Mutating a minibinder against dolichol-phosphate mannosyltransferase subunit 1

The target was a sequence from eukaryotic dolichol-phosphate mannosyltransferase subunit 1, possibly just one domain of the protein. Its site comprised a beta strand, the neighbouring helices and adjoining loops.

Target sequence: MPPEYTVLLPTFNERENLPICIWLLEKYLRNVNYEVIVIDDASPDGTQEVAERLQKEYGEDKIILKPREGKLGLGTAYIHGLKYARGEFIILMDADLSHHPKFIPEMIELQKKENVGDSVLQQLR

Starting minibinder, 65 residues: MSLKNSRPIKKPDFRVLYPFKKEEFERKLRKLLRIFEEHGFEVGFRAFDDGDDVFVTIYLRKKKR

A model of the two together, with the target as the first chain:
């Protein structure tokens, strides 16, 4: 079955944080059908080698490496990763853990409430 | 671009889930929506404010052109 959720994870010089991010994702998403697309912007520190080792550890169907040829900015990394996403639901994440994976189950529960067909118009203040 | 209201998109191609810190919310959401629009998507969003964070679902649909 294709994954239901795709996590987009841009990286640049994150060789130390990347394994922590992946471990936390698996911890909090254990019962979720997900994939992670790592979008590395040509890190010189060995981040891609770490990603390849994580692929072997967690599975190449779960950890997908899609490198870019330079540091092209965070927003365009998400656009790049979207081209390869198999999931209908997209989770945006930063490798520096500024958005800790523990919040992902909450976001999933919130989107399930949206899927009961309620239309919502919201003001941002 | 106003962030006061956004129409939901029927049958989106993607639903993007993203938490924002409340004090960064409007600036970062505007930037992210613009990036998607510039790259060929129609965009809509819903936001849920739980006090400390704003959880946003961004609806994306590819433009046919």
């Amino acid at each position: 079955m294709p994954p239901e959720y795709t996590v987009l994870l841009p990286t640049f010089n994150e060789r130390e944080n990347l394994p922590i991010c992946i471990w936390l994702l698996e911890k909090y998403l254990r019962n979720v059908n997900y994939e992670v697309i790592v979008i590395d912007d040509a890190s010189p520190d060995g981040t891609q080698e770490v990603a390849e080792r994580l692929q072997k550890e967690y599975g190449e169907d779960k950890i997908i490496l899609k490198p870019r040829e330079g540091k092209l900015g965070l927003g365009t990394a998400y656009i790049h990763g979207l081209k390869y996403a198999r999931g209908e639901f997209i989770i945006l994440m930063d490798a520096d853990l500024s958005h800790h994976p523990k919040f992902i189950p909450e976001m999933i529960e919130l989107q399930k409430k949206e899927n009961v067909g309620d239309s919502v118009l919201q003001q941002l203040r | 671009m106003s962030l006061k209201n956004s129409r939901p998109i029927k049958k989106p191609d993607f639903r993007v889930l993203y938490p924002f810190k409340k004090e960064e919310f409007e600036r970062k959401l505007r930037k992210l929506l613009r990036i998607f629009e510039e790259h060929g998507f129609e965009v809509g969003f819903r936001a849920f404010d739980d006090g400390d964070d704003v959880f946003v679902t961004i609806y994306l649909r590819k433009k046919k052109r």

All structures and outcomes described here were computed, and none was measured in an experiment. Each design was made from, and compared with, the best one so far, called the parent sequence.

The first design carried p.Ile35Thr in the binder's helix, where isoleucine lay against target Gly75 and Ile79. Predicted binding was weaker. Threonine reached only Gly75, and a backbone hydrogen bond between binder Arg15 and target Glu88 also disappeared. A small, polar side chain probably covered this nonpolar patch less well.

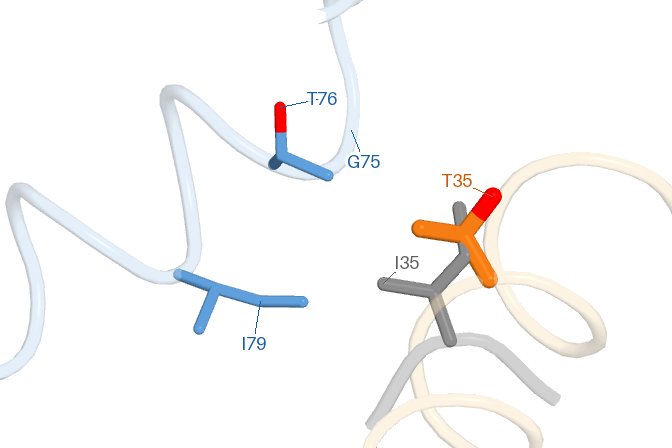
The p.Ile35Thr mutation, with the old side chain in gray, the new in orange, and target Gly75, Thr76 and Ile79 in blue. These views use one predicted model apiece and draw its polar contacts as dashes; only those that persist from model to model count as bonds in the text.

The next design combined p.Ile35Val with p.Phe41Gln and p.Arg46His in the binder's second strand. Ile35 had touched target Gly75 and Ile79, Phe41 had rested on target Leu82, and Arg46 had met target Val120 and formed a salt bridge with Glu114. The modelled interaction got weaker. Valine kept the isoleucine's contacts, glutamine found no stable partner, and histidine touched and hydrogen-bonded to Glu114 without reaching Val120. Lost hydrophobic packing or the lost salt bridge may have been responsible, but the mutations could not be separated.

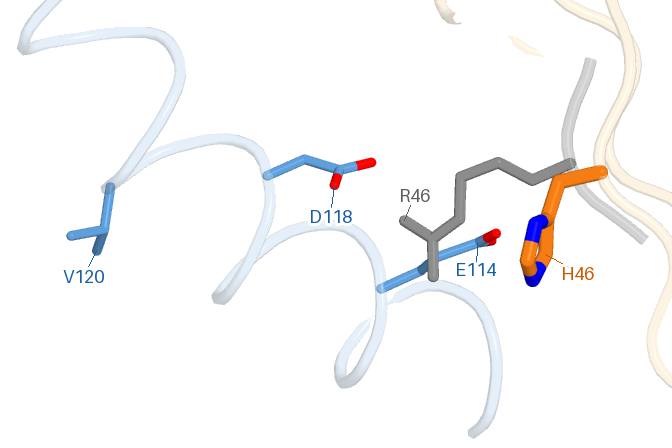
The p.Arg46His mutation beside target Glu114, Asp118 and Val120.

In the binder's first strand, p.Leu17Ala changed a residue whose backbone paired with target Ile90 and Leu92 and whose side chain sat among Ile91, Met107 and Gln111. It was predicted to be deleterious. Alanine preserved the pairing but packed only against Met107, suggesting that the leucine's bulk added something that backbone hydrogen bonds could not supply.

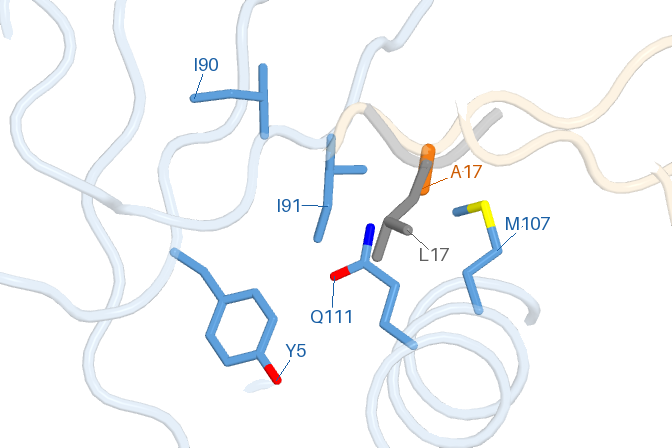
The p.Leu17Ala mutation with target Tyr5, Ile90, Ile91, Met107 and Gln111.

The helix mutation p.Glu26Tyr replaced a glutamate that only grazed target Arg125. Predicted binding was greatly reduced. Tyrosine made no lasting contact, binder Ile35 lost target Ile79, and binder Arg15 lost its backbone bond to target Glu88. The binder may have shifted, though the local contacts did not explain so large an effect.

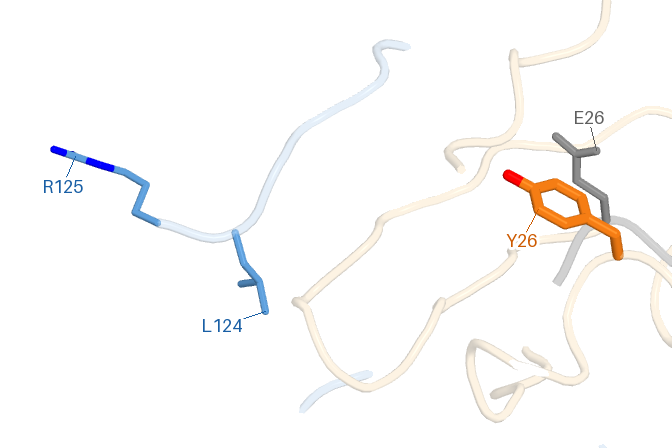
The p.Glu26Tyr mutation near target Leu124 and Arg125.

In the second strand, p.Asp50His altered an aspartate lying close to target Glu106, which was also negatively charged. Predicted binding was stronger, and this design became the parent sequence. Histidine hydrogen-bonded to Glu106, so the gain plausibly came from exchanging repulsion for a favorable polar contact. Elsewhere, binder Phe48 gained contact with target Glu114, while binder Tyr18 lost target His99.

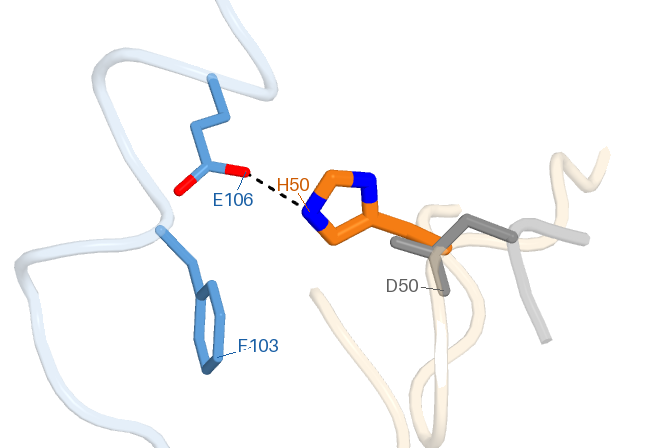
The p.Asp50His mutation with target Phe103 and Glu106.

Next came p.Lys21Leu in the first strand, where the lysine had a backbone hydrogen bond to target His99. The modelled interaction got much weaker. The binder could no longer be placed reliably on the target, leaving no new contacts to interpret. A hydrophobic residue may have been poorly tolerated here, but the cause remained uncertain.

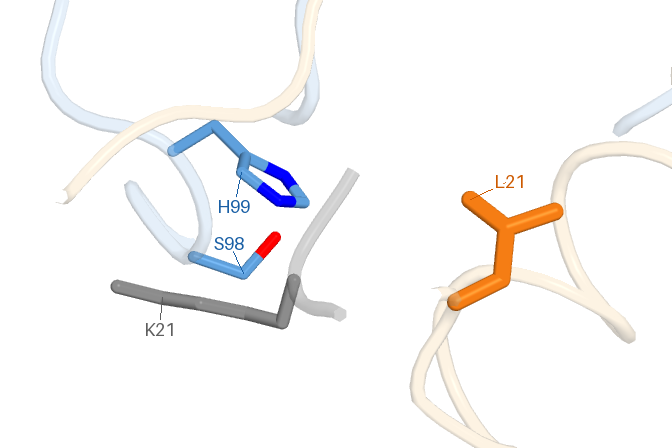
The p.Lys21Leu variant laid onto the parent's pose, beside target Ser98 and His99.

Another first-strand mutation, p.Arg15Ile, replaced an arginine whose backbone paired with target Glu88 and Ile90. That arginine also formed a salt bridge with Glu88, leaned on Phe89 and hydrogen-bonded to Ser119. Predicted binding was essentially unchanged, and the parent sequence stayed. Isoleucine kept the pairing and Phe89 and added target Gln111, while binder Leu17 gained target Ile108. The extra packing perhaps offset the lost polar bonds.

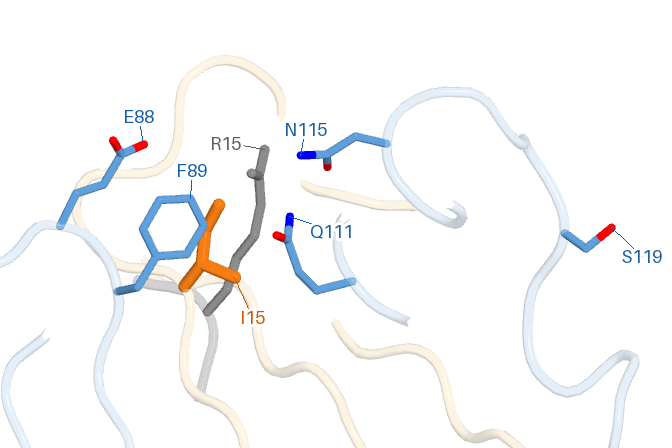
The p.Arg15Ile mutation with target Glu88, Phe89, Gln111 and Ser119.

With p.Arg15Gln, the same arginine, linked to target Glu88, Phe89, Ile90 and Ser119, gave way to an uncharged polar residue. This was predicted to be neutral. Glutamine retained just the backbone pairing and the Phe89 contact, which implied that the salt bridge contributed little overall.

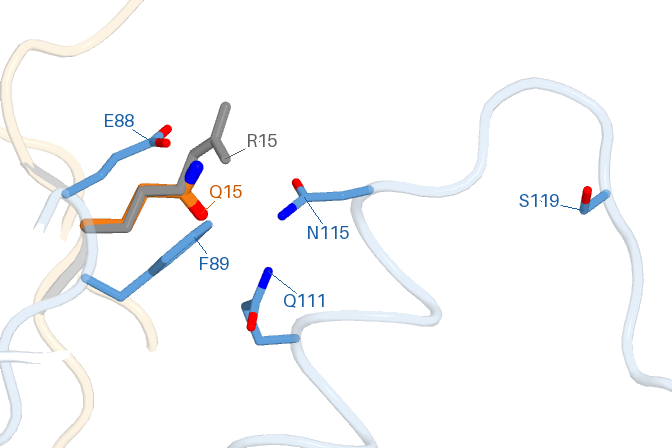
The p.Arg15Gln mutation with target Glu88, Phe89, Gln111 and Ser119.

Further along that strand, p.Pro19Gln replaced a proline that touched target His99 and Met107 and had a backbone hydrogen bond to His99. The modelled interaction stayed about the same, so the parent was retained. Glutamine held on to His99 and traded Met107 for Phe103, and binder Leu17 picked up target Ile108, apparently an even exchange.

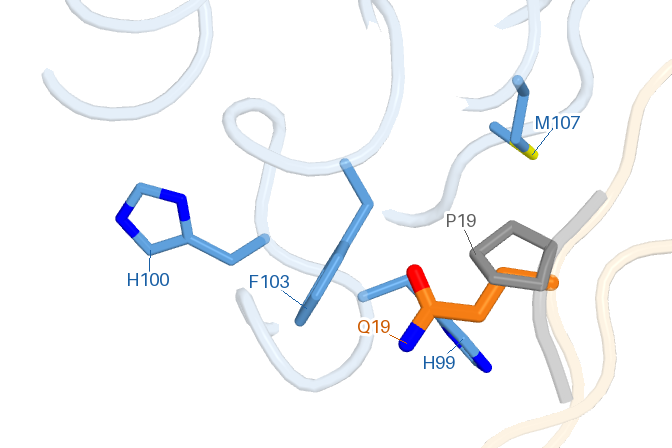
The p.Pro19Gln mutation among target His99, His100, Phe103 and Met107.

The mutation p.Phe48Tyr added a hydroxyl to a second-strand ring resting on target Leu110 and Glu114. Predicted binding was about level, and the parent again stayed. Tyrosine kept Leu110 but not Glu114, so the contact between ring and leucine was probably the more important one.

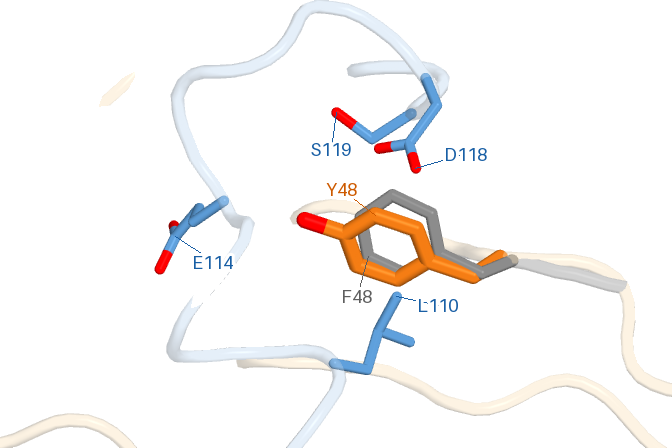
The p.Phe48Tyr mutation with target Leu110, Glu114, Asp118 and Ser119.

Back in the helix, p.Ile35His replaced the isoleucine covering target Gly75 and Ile79. Predicted binding was reduced. Like threonine, histidine touched Gly75 alone, and the salt bridge from binder Arg46 to target Glu114 was also lost. Both polar replacements pointed to a preference for an aliphatic side chain that could meet Ile79.

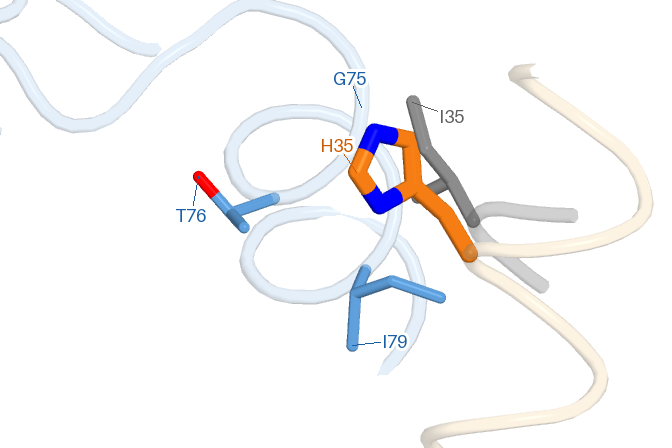
The p.Ile35His mutation facing target Gly75, Thr76 and Ile79.

In the binder's N-terminal loop, p.Ser6Gln changed a serine that merely brushed target Leu121, Gln122 and Gln123. The mutation was predicted to be neutral. Glutamine formed no persistent contact, as might be expected at the fringe of an interface.

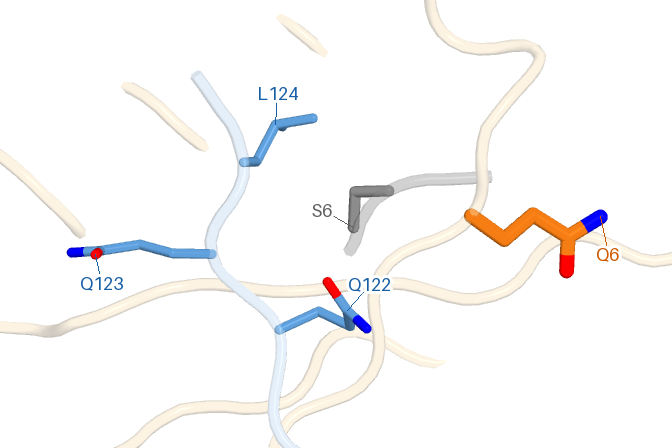
The p.Ser6Gln mutation near target Gln122, Gln123 and Leu124.

Beside it, p.Asn5Pro replaced an asparagine lying against target Gln122. Predicted binding hardly moved. Proline did not engage the target, and binder Arg46 lost its salt bridge to target Glu114, hinting that neither interaction was essential.

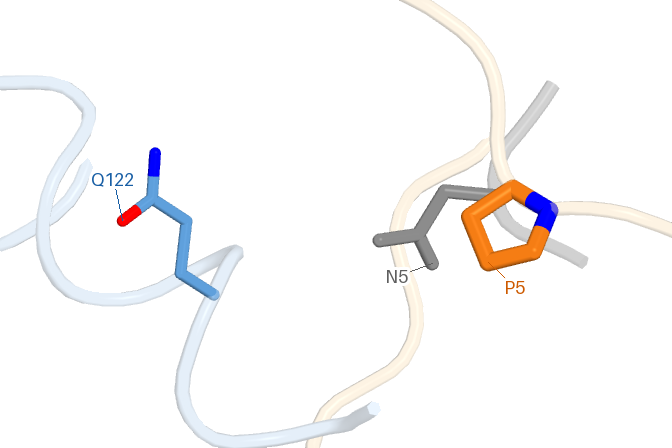
The p.Asn5Pro mutation near target Gln122.

The following design united p.Arg15Ile, p.Pro19Gln and p.Phe48Tyr. In the parent, Arg15 engaged target Glu88, Phe89, Ile90 and Ser119, Pro19 met target His99 and Met107, and Phe48 met target Leu110 and Glu114. Predicted binding was improved, and all three mutations entered the parent sequence. Ile15 and Gln19 repeated the contacts they had made singly, and binder Leu17 again reached target Ile108. Tyr48 now kept Leu110 and Glu114 and hydrogen-bonded to the latter, which lost its salt bridge with binder Arg46. Each mutation had been neutral alone, so small gains may have added up or reinforced one another.

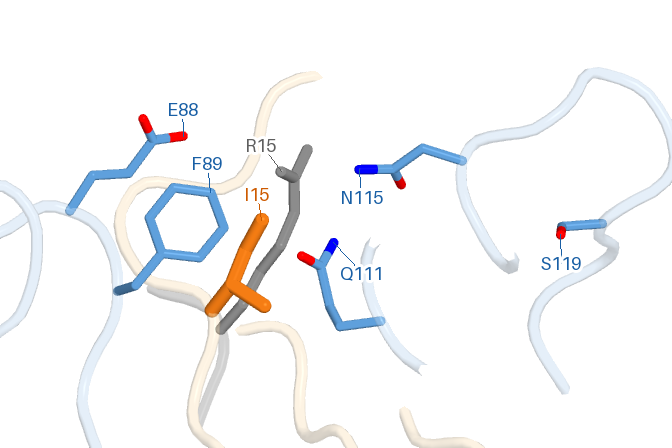
The p.Arg15Ile mutation in the combined design, with target Glu88, Phe89, Gln111 and Ser119.

In the first strand, p.Tyr18Val replaced a tyrosine that sat against target Leu92. The modelled interaction got stronger, and the mutation was carried forward. Valine kept Leu92, while binder Gln19 gained target Met107. Beta-branched valine suits a strand, and its smaller size may have let the neighbouring residue settle against the target.

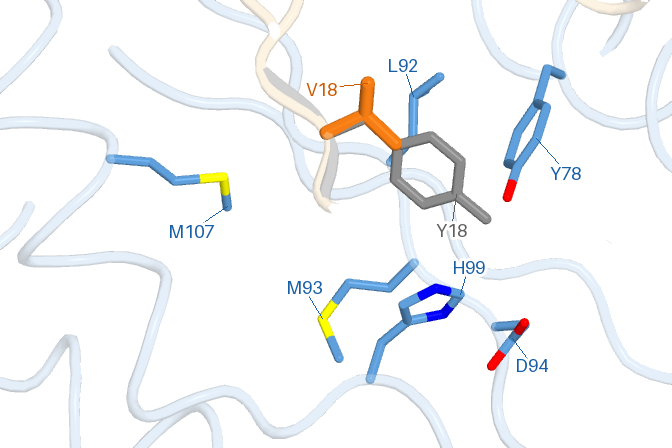
The p.Tyr18Val mutation with target Tyr78, Leu92, His99 and Met107.

In the second strand, p.Arg46Phe replaced an arginine that, in this parent, touched target Val120 and once more formed a salt bridge with Glu114. Predicted binding was effectively unchanged, and the mutation was not kept. Phenylalanine lay against Glu114 and lost Val120. Its packing may have compensated for a salt bridge that had come and gone between designs.

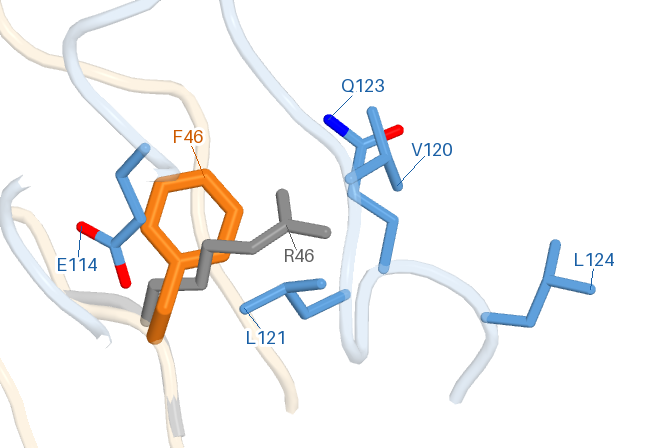
The p.Arg46Phe mutation with target Glu114, Val120, Leu121 and Leu124.

The best design overall carried p.Arg15Ile, p.Tyr18Val, p.Pro19Gln, p.Phe48Tyr and p.Asp50His. Its interface was modelled with confidence, and its predicted binding was far stronger than that of the starting minibinder.

Final sequence: MSLKNSRPIKKPDFIVLVQFKKEEFERKLRKLLRIFEEHGFEVGFRAYDHGDDVFVTIYLRKKKR

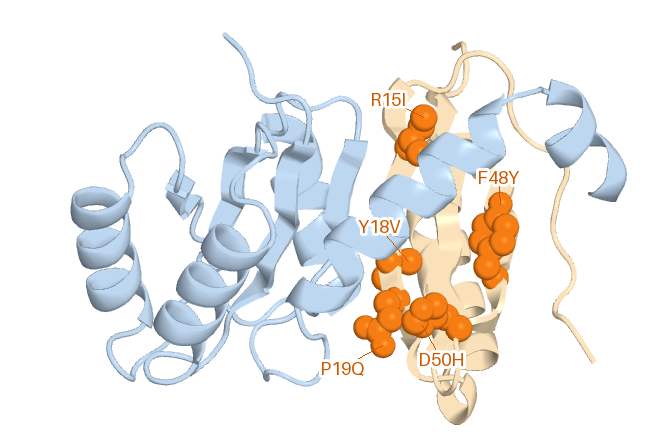
The whole final complex, with the target in pale blue, the binder in pale orange and the side chains that differ from the start as orange spheres.

The predictions favored a binder strand that paired through positions 15 and 17 with the backbone of target Glu88, Ile90 and Leu92. They preferred a substantial hydrophobic side chain at binder position 17, reaching target Ile91, Met107 and Ile108, and compact valine over tyrosine at 18. On the binder's helix, aliphatic Ile35 suited target Gly75 and Ile79. Binder Phe14, Val16, Leu32, Phe36, Phe41 and Phe55 completed the hydrophobic face, though none was tested alone.

The models also favored a hydrogen-bonding residue without negative charge at binder position 50, opposite target Glu106, and the combination of Ile15, Gln19 and Tyr48. The arginine salt bridges from binder positions 15 and 46 appeared replaceable. The predictions argued against polar residues at 35, truncation at 17, an acid at 50 and, most strongly although for unclear reasons, leucine at 21 or tyrosine at 26.